The target here is a bacterial DUF1203 domain-containing protein; the name marks a protein family whose function is not assigned. The stretch shown may be one domain of it.

Target sequence: MSRYRIAGLSPEPFATLGALDDASLRAHGMRRIVADSPNGYPCRISLADATPGDSVLLLTFEHHPCDGPYRSSGPIYVREGATAASYDDALPAFLRTRTLSLRAYDADGWMRGARVAAGAEADAALAELLDDPDTTEVHAHNARTGCFMCRIDRV

The binder is a nanobody, a single antibody domain that reaches its target mostly through three loops, CDR1, CDR2 and CDR3. Residues are numbered straight along the chain shown, not by an antibody scheme.

Starting binder sequence: QVKLEESGGGLVQAGGSLRLSCAASEREARHYPMAWFRQAPGAEREFVAVILGKDGETYYADSVKGRFTISRDNAKVTVYLQMNNLKREDTAVYFCAVLVISRRGSPNNIEMYWGQGTQVTVSS

Predicted complex (target, then binder):
């Protein structure tokens, strides 16, 4: 009886991209990068930071595909070889090390509310946003950079 | 939008060969990467091979290099997977897919469209 679920992105499109050479990736506005720190490369498939030496892809991803004015895209990292993570009623640890912008949306993609919270306080902020019965999903973004981290779906 | 129709699966003895086909409903699909994936019972779907739309370059998973060949017909409406020297580990449902990549003006910059899959069974 989960109240919300968090799933990483499906890995198959990115496995296909990872088979391309660097020139082909650049032609599509993407880049392959070797991670050089334990904290700078949060993977949106595994919902965890890449380890130094890991190969990651950098690309533009439409994290809020809707018809309304909140439709939005932005840069993400995905680690090559990652397995999709799944969480029920729990937040991925990679959120705890960041200050988050939590953005609540209804079924039509319109914003219902938002909170800025330290990752350690994100559970309480999320609960407040989910108290609105019209909220169907919440998106976590890194507050400092604005980048999308994960989608939290009401179940 | 793009509909994919796989065929060519079946039962084959180890060491044998099989050729899978994937017909795309839209000629525009030839401009995008087309790939084969496979899924064995109880396993996650895994990448097998890709052919690029523009240059026709091909890439393979390490487990199939030297045994499998992805290709496209001259009319560029059908993609093939020639599978040689088949092993029991190759037993899976094989899926054809197209990766649609857009750079601007699209609500999604990447999308994956899948066929329904074709069963390949390698017997000893």
């Amino acid at each position: 009886m989960s109240r919300y679920r968090i799933a990483g992105l499906s890995p198959e499109p990115f496995a296909t991209l990872g088979a391309l050479d660097d020139a082909s990736l650049r032609a599509h506005g993407m880049r392959r990068i070797v991670a050089d720190s334990p904290n700078g490369y949060p993977c949106r498939i595994s919902l965890a930071d890449a380890t130094p030496g890991d190969s990651v892809l950098l690309l533009t991803f439409e994290h809020h595909p809707c018809d309304g004015p909140y439709r939005s895209s932005g840069p993400i990292y995905v680690r090559e070889g990652a397995t999709a993570a799944s969480y029920d009623d729990a937040l991925p640890a990679f959120l705890r090390t960041r200050t988050l912008s939590l953005r609540a949306y209804d079924a039509d993609g319109w914003m219902r509310g938002a909170r800025v919270a330290a990752g350690a306080e994100a559970d309480a902020a999320l609960a407040e946003l989910l108290d609105d019965p019209d909220t169907t999903e919440v998106h976590a973004h890194n507050a400092r950079t604005g980048c999308f981290m994960c989608r939290i779906d009401r179940v | 939008q793009v509909k994919l129709e796989e065929s060519g699966g079946g039962l084959v003895q180890a060491g044998g060969s099989l050729r899978l086909s994937c017909a795309a409903s839209e000629r525009e699909a030839r401009h995008y990467p087309m790939a084969w994936f496979r899924q064995a019972p109880g396993a996650e779907r895994e990448f097998v091979a890709v052919i690029l739309g523009k240059d026709g370059e091909t890439y393979y998973a390490d487990s199939v290099k030297g045994r499998f060949t992805i290709s496209r017909d001259n009319a560029k409406v059908t993609v093939y997977l020639q599978m040689n020297n088949l092993k029991r580990e190759d037993t899976a449902v094989y899926f054809c897919a197209v990766l649609v990549i857009s750079r601007r003006g699209s609500p999604n910059n990447i999308e994956m469209y899948w066929g329904q899959g074709t069963q390949v069974t390698v017997s000893s």

Every structure and every binding effect described here is computed; none has been measured.

The site is a mostly greasy helical surface with polar edges. In the starting model, the binder's CDR3 residues Leu99 and Met112 and its framework residues Phe37, Phe47 and Trp114 cover the target helix from Glu12 to Ala19. CDR2 reaches the target's Leu20 and Asp21, while the rest of CDR3 extends to His28 and to the strand residues Leu59 and Glu62. Each mutant below is compared with the incumbent, the best design so far, which at first is the starting binder.

## Mutant 1: positions 52, 107 and 110

True or false: swapping leucine 52 to phenylalanine, proline 107 to lysine and isoleucine 110 to valine strengthens binding to the target.

Prediction: False; binding gets far weaker, and the incumbent stays. In the incumbent, Leu52 in CDR2 lies against the target's Leu20, while Pro107 and Ile110 in CDR3 lie against Glu62 and Leu59. The mutant gives no reliable bound arrangement, so there are no new contacts to read. Nor can the loss be assigned to any one of the three swaps.

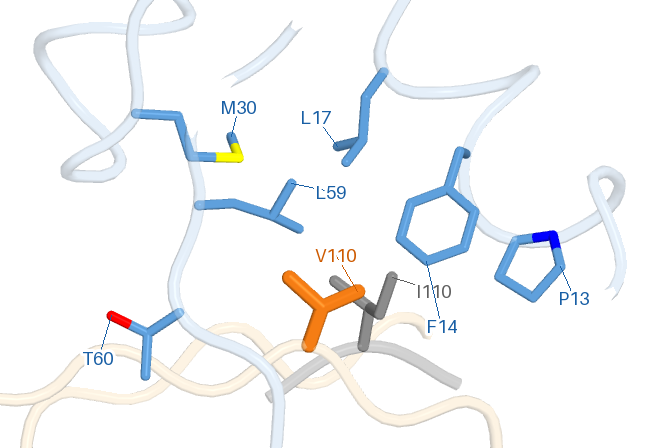
Isoleucine 110 to valine, with target residues Pro13, Phe14, Leu17, Met30, Leu59 and Thr60; the old side chain is gray, the new one orange and the target blue. Only one of the repeated predictions is pictured each time, with dashes for its possible hydrogen bonds; the discussion ignores those that don't recur across predictions.

## Mutant 2: position 99

Could you kindly advise me whether leucine 99 to isoleucine weakens or strengthens the grip of this binder on the target?

Prediction: It weakens it, by a large margin, and the incumbent stays. Leu99 sits in CDR3 and nestles against the target's Pro13, Thr16 and Leu17. With isoleucine the model no longer settles on a trustworthy pose. The two side chains are equally greasy and equal in size, differing only in where they branch, so the likely lesson is that this spot is sensitive to shape as well as greasiness.

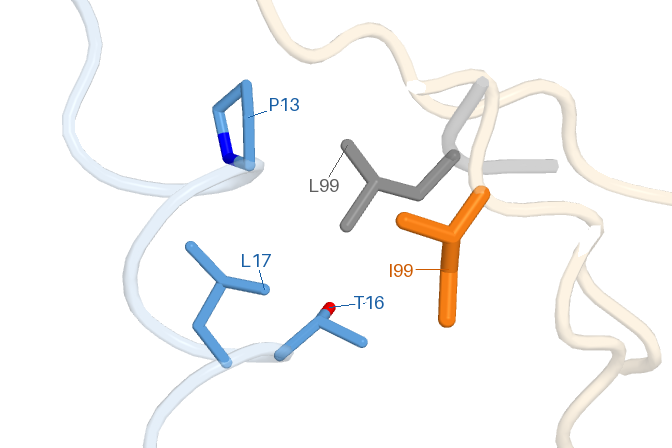
Leucine 99 to isoleucine, with target residues Pro13, Thr16 and Leu17.

## Mutant 3: positions 99, 103 and 112

Does combining leucine 99 to aspartate, arginine 103 to tyrosine and methionine 112 to leucine do anything to binding at all?

Prediction: Yes, it weakens it greatly, and the incumbent stays. All three residues are in CDR3. Before the swaps, Leu99 covers Pro13, Thr16 and Leu17, Arg103 hydrogen-bonds to the backbone of the target's Ala27 and touches His28, and Met112 rests on Pro13. Afterwards no dependable pose emerges. A charged aspartate is probably a poor match for the greasy Pro13 and Leu17, but the other two swaps could share the blame.

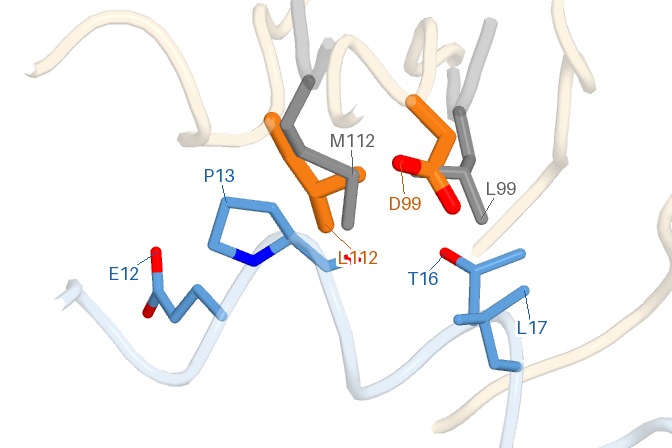
Leucine 99 to aspartate and methionine 112 to leucine, with target residues Glu12, Pro13, Thr16 and Leu17.

## Mutant 4: position 33

True or false: proline 33 to aspartate strengthens binding to the target.

Prediction: True, binding improves by a large margin, and this mutant becomes the incumbent. Pro33, in CDR1, has no steady contact with the target. Asp33 gains a hydrogen bond to the target's His28. Elsewhere, the binder's Tyr59 picks up a hydrogen bond to Ser24, and Met112 now also touches Glu12. The likely reason is that a polar, acidic side chain gives His28 a partner that proline cannot.

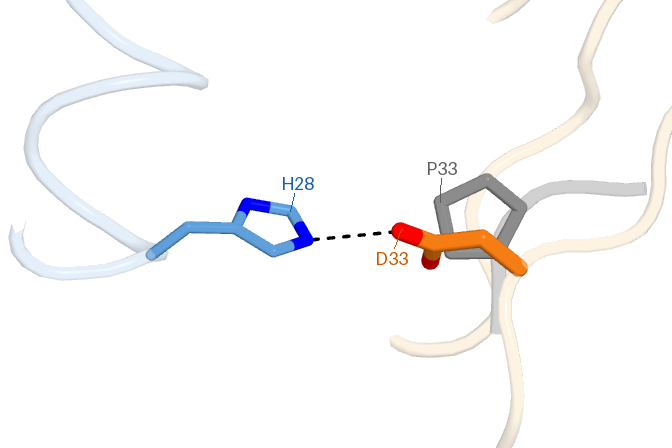
Proline 33 to aspartate, with target residue His28.

## Mutant 5: positions 99, 107 and 108

Could you kindly advise me whether leucine 99 to lysine, proline 107 to leucine and asparagine 108 to threonine together weaken or strengthen the binder's grip?

Prediction: They weaken it severely, so the incumbent stays. Leu99 again starts out against Pro13, Thr16 and Leu17. Its CDR3 neighbors do less: Pro107 lightly meets Glu62 and Ser73, and Asn108 lightly meets Phe61 and Glu62. The mutant has no pose worth trusting. Lysine's charge is probably unwelcome on the greasy patch under position 99, though this trio cannot prove it.

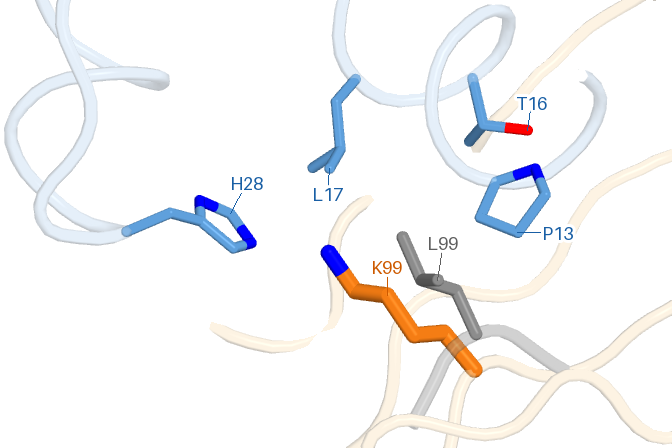
Leucine 99 to lysine, laid onto the earlier design's pose, with target residues Pro13, Thr16, Leu17 and His28.

## Mutant 6: position 106

Does serine 106 to glutamate do anything to binding at all?

Prediction: Not really, it's neutral, and the incumbent stays. Ser106, in CDR3, only grazes the target's Ser73, and Glu106 has no steady contact. Losing so slight a touch probably costs little.

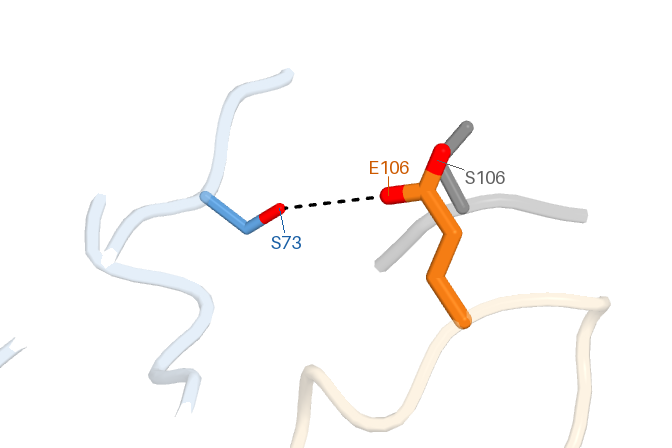
Serine 106 to glutamate, with target residue Ser73.

## Mutant 7: positions 31, 33 and 57

True or false: histidine 31 to serine, aspartate 33 to proline and glutamate 57 to serine together strengthen binding to the target.

Prediction: False; binding gets far weaker, and the incumbent stays. His31 in CDR1 and Glu57 in CDR2 have no steady target contact before or after. Asp33 does, and proline gives up its hydrogen bond to His28. That loss is the likeliest cause, since it undoes the swap that defined the incumbent, but the trio does not isolate it.

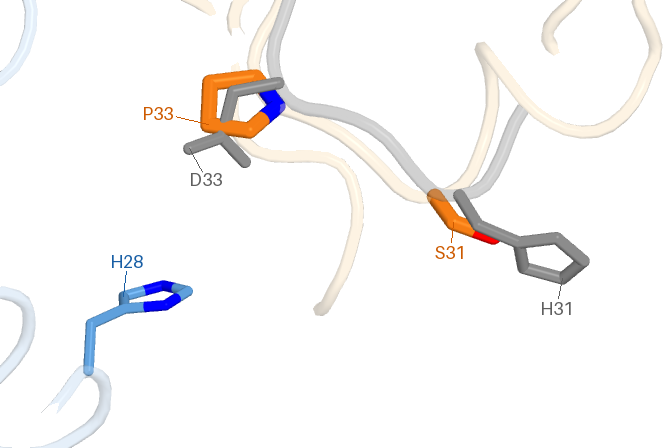
Aspartate 33 to proline and histidine 31 to serine, with target residue His28.

## Mutant 8: positions 59, 107 and 110

Could you kindly advise me whether tyrosine 59 to aspartate, proline 107 to serine and isoleucine 110 to alanine weaken or strengthen the binder's grip?

Prediction: They weaken it by a wide margin, and the incumbent stays. Tyr59, in CDR2, lies over the target's Ala19, Leu20 and Asp21 and hydrogen-bonds to Asp21 and Ser24. In CDR3, Ile110 sits against Pro13 and Phe14, while Pro107 has only light contact. The mutant yields no reliable pose. Aspartate would bring negative charge toward the target's own Asp21, a plausible problem, but the three swaps cannot be separated.

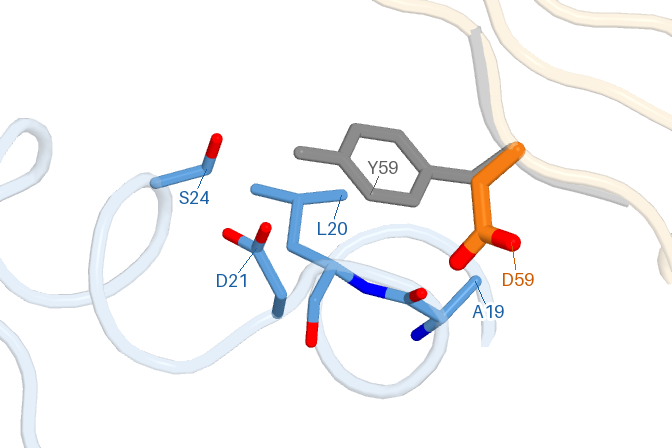
Tyrosine 59 to aspartate, laid onto the earlier design's pose, with target residues Ala19, Leu20, Asp21 and Ser24.

## Mutant 9: positions 103, 107 and 109

Does combining arginine 103 to lysine, proline 107 to alanine and asparagine 109 to arginine do anything to binding at all?

Prediction: Yes, it strengthens it, and this mutant becomes the incumbent. All three sit in CDR3 and start with only light contacts. Arg109 now lies against Glu62 and Pro65, forms a salt bridge with Glu62 and hydrogen-bonds to the backbone of Pro65, despite having the target's like-charged Arg71 nearby. Lys103 hydrogen-bonds to the backbone of His28, and Ala107 still touches only lightly. Neighboring Asn108 also gains hydrogen bonds to the backbone of Thr60, and Ile110 reaches Phe61. Pairing a positive side chain with Glu62 probably helps, but the gain belongs to the set.

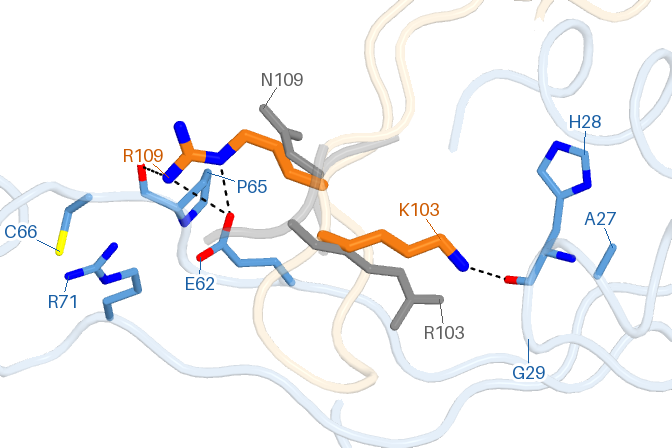
Asparagine 109 to arginine and arginine 103 to lysine, with target residues Ala27, His28, Gly29, Glu62, Pro65, Cys66 and Arg71.

## Mutant 10: position 106

True or false: serine 106 to threonine strengthens binding to the target.

Prediction: False; binding is essentially unchanged, and the incumbent stays. Both side chains merely brush the target's Thr60. The binder's Arg104 does gain a salt bridge with Glu62, yet the predicted outcome doesn't move, and the contacts do not say why.

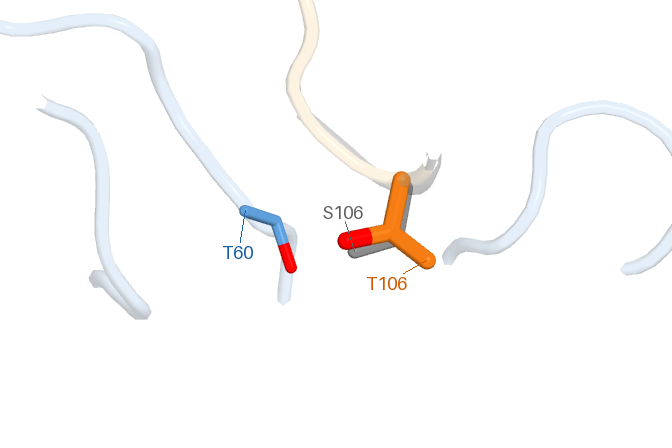
Serine 106 to threonine, with target residue Thr60.

## Mutant 11: positions 33, 104 and 109

Could you kindly advise me whether aspartate 33 to asparagine, arginine 104 to histidine and arginine 109 to tryptophan weaken or strengthen the binder's grip?

Prediction: They weaken it greatly, and the incumbent stays. Asn33 loses the hydrogen bond to His28. Trp109 still covers Glu62 and Pro65 but gives up arginine's salt bridge and hydrogen bond. His104 actually gains, touching and hydrogen-bonding Glu62 where Arg104 had sat near the like-charged Arg71. Ile101 and Ile110 also lose their contacts with Leu17 and Phe61. The lost polar bonds probably outweigh the gain, though their shares are unknown.

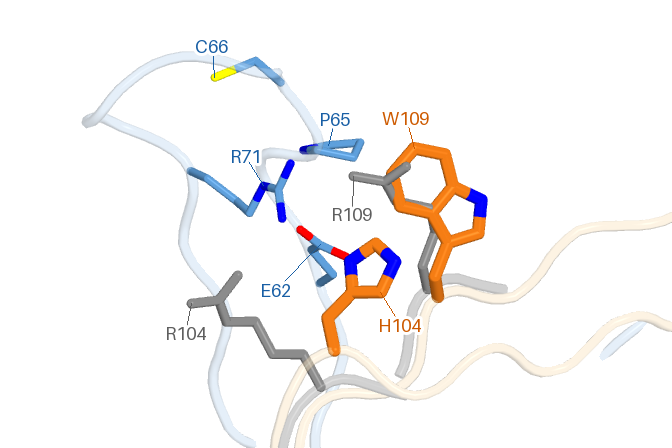
Arginine 109 to tryptophan and arginine 104 to histidine, with target residues Glu62, Pro65, Cys66 and Arg71.

## Mutant 12: positions 59 and 108

Does combining tyrosine 59 to phenylalanine with asparagine 108 to leucine do anything to binding at all?

Prediction: Yes, it strengthens it, and this mutant becomes the incumbent. Phe59 gives up tyrosine's hydrogen bonds to Asp21 and Ser24 but still covers Ala19, Leu20 and Asp21, and now Ser24 too. Leu108 loses asparagine's side-chain bond to the backbone of Thr60, keeps the backbone-to-backbone bonds with Thr60 and Glu62, and newly covers Met30 and Leu59. That added greasy contact is a likely source of the gain, though this pair alone cannot confirm it.

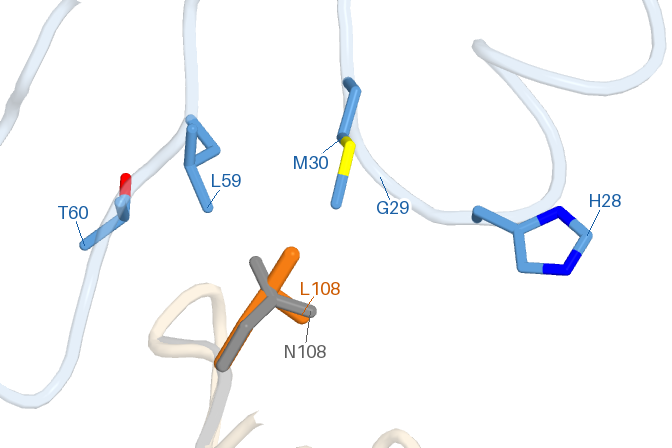
Asparagine 108 to leucine, with target residues His28, Gly29, Met30, Leu59 and Thr60.

## Mutant 13: positions 59 and 106

True or false: phenylalanine 59 to tyrosine plus serine 106 to threonine strengthens binding to the target.

Prediction: False; binding is essentially unchanged, and the incumbent stays. Tyr59 recovers the hydrogen bonds to Asp21 and Ser24 while still covering Ala19, Leu20 and Asp21. Thr106, like Ser106, just grazes Thr60. Phe37 loses its contact with Ala15. The aromatic ring common to both residues probably matters more at position 59 than tyrosine's extra hydroxyl.

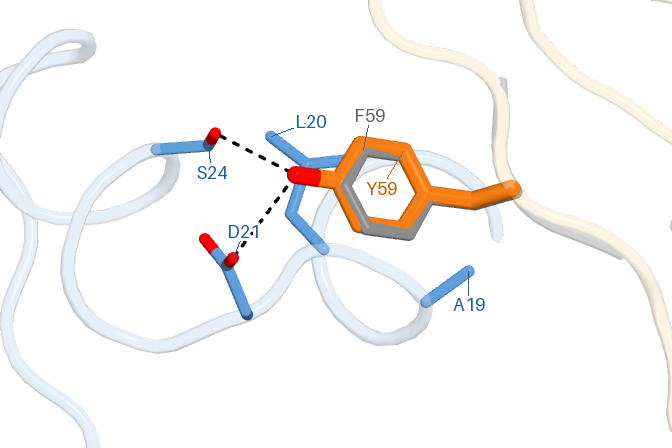
Phenylalanine 59 to tyrosine, with target residues Ala19, Leu20, Asp21 and Ser24.

## Mutant 14: positions 104 and 108

Could you kindly advise me whether arginine 104 to lysine and leucine 108 to tyrosine weaken or strengthen the binder's grip?

Prediction: They weaken it, and the incumbent stays. Tyr108 keeps the backbone bonds to Thr60 and Glu62 but trades Met30 and Leu59 for His28 and Gly29. Lys104 has only a light touch on Glu62. Elsewhere, Arg109 loses its hydrogen bond to the backbone of Pro65. Leucine probably suits greasy Met30 and Leu59 better than the larger, more polar tyrosine, but the lysine swap may contribute.

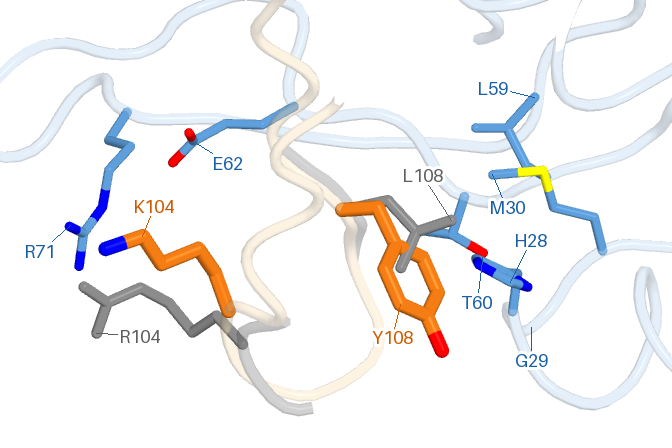
Leucine 108 to tyrosine and arginine 104 to lysine, with target residues His28, Gly29, Met30, Leu59, Thr60, Glu62 and Arg71.

## Mutant 15: position 59

Does phenylalanine 59 to threonine do anything to binding at all?

Prediction: Yes, it weakens it by a large margin, and the incumbent stays. Phe59 spans Ala19, Leu20, Asp21 and Ser24; Thr59 keeps only Ala19. Leu52 also loses His28, and Phe47 loses Ala15. Arg104 gains a salt bridge with Glu62, which does not rescue the mutant. Threonine is probably too small to cover this patch.

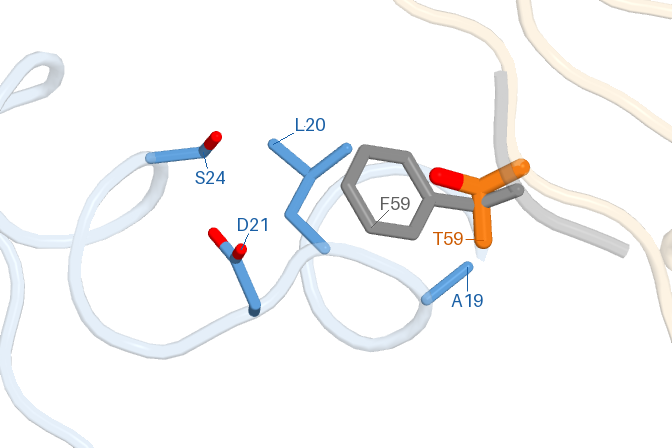
Phenylalanine 59 to threonine, with target residues Ala19, Leu20, Asp21 and Ser24.

## Mutant 16: position 33

True or false: aspartate 33 to serine strengthens binding to the target.

Prediction: False; binding gets weaker, and the incumbent stays. Ser33 makes no steady contact, so the hydrogen bond to His28 is gone. Leu52 also leaves His28, and Arg109 loses both its salt bridge with Glu62 and its bond to the backbone of Pro65. Serine is polar but smaller and uncharged, which probably makes it a poorer partner for His28.

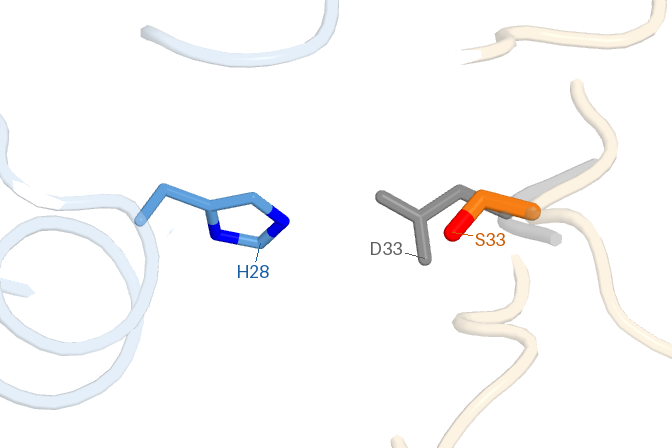
Aspartate 33 to serine, with target residue His28.

## Mutant 17: position 107

Could you kindly advise me whether alanine 107 to serine weakens or strengthens the grip of this binder on the target?

Prediction: Neither, the grip is essentially unchanged, and the incumbent stays. Ala107 lightly touches Thr60 and Ser73, while Ser107 hydrogen-bonds to Ser73. The contacts alone don't explain why that new bond brings no predicted benefit.

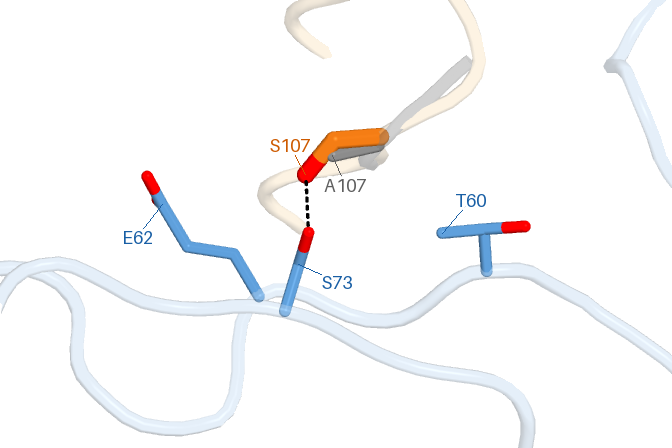
Alanine 107 to serine, with target residues Thr60, Glu62 and Ser73.

## What this target wants from a binder

The best design overall is mutant 12, predicted to bind far better than the starting binder. It carries Asp33, Phe59, Lys103, Ala107, Leu108 and Arg109.

Final binder sequence: QVKLEESGGGLVQAGGSLRLSCAASEREARHYDMAWFRQAPGAEREFVAVILGKDGETFYADSVKGRFTISRDNAKVTVYLQMNNLKREDTAVYFCAVLVISKRGSALRIEMYWGQGTQVTVSS

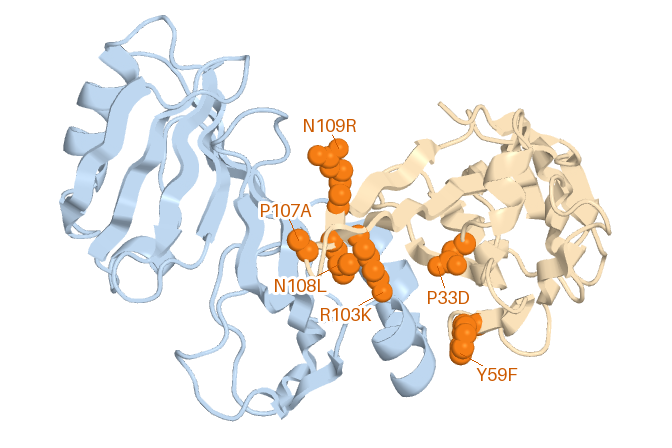
The whole final complex, with the target pale blue, the binder pale orange and the side chains that differ from the start shown as orange spheres.

The predictions favor a greasy core with a few well-placed polar contacts around it. At position 99, keep leucine against Pro13, Thr16 and Leu17: even isoleucine alone is predicted to be far worse, and aspartate and lysine fail in company. At position 59, use a broad aromatic side chain over Ala19, Leu20, Asp21 and Ser24. Phenylalanine and tyrosine look about equal, while threonine falls far short.

At position 33, aspartate is favored for its hydrogen bond to His28. Serine alone is predicted to be worse, and proline and asparagine lose that contact too. At position 109, arginine suits Glu62 and Pro65, though it arrived with two other swaps and tryptophan was tried only in a group. At position 108, leucine is favored against Met30 and Leu59, again with shared credit.

Positions 106 and 107 look more forgiving: serine, threonine and glutamate at 106 come out about even, as do alanine and serine at 107. Positions 52, 110 and 112 were changed only within failing groups, so their own preferences remain open. Above all, the predictions advise against disturbing Leu99, shrinking the aromatic at 59 or giving up the Asp33 contact with His28. They also caution that one extra polar bond at the edge, as at position 107, need not improve binding.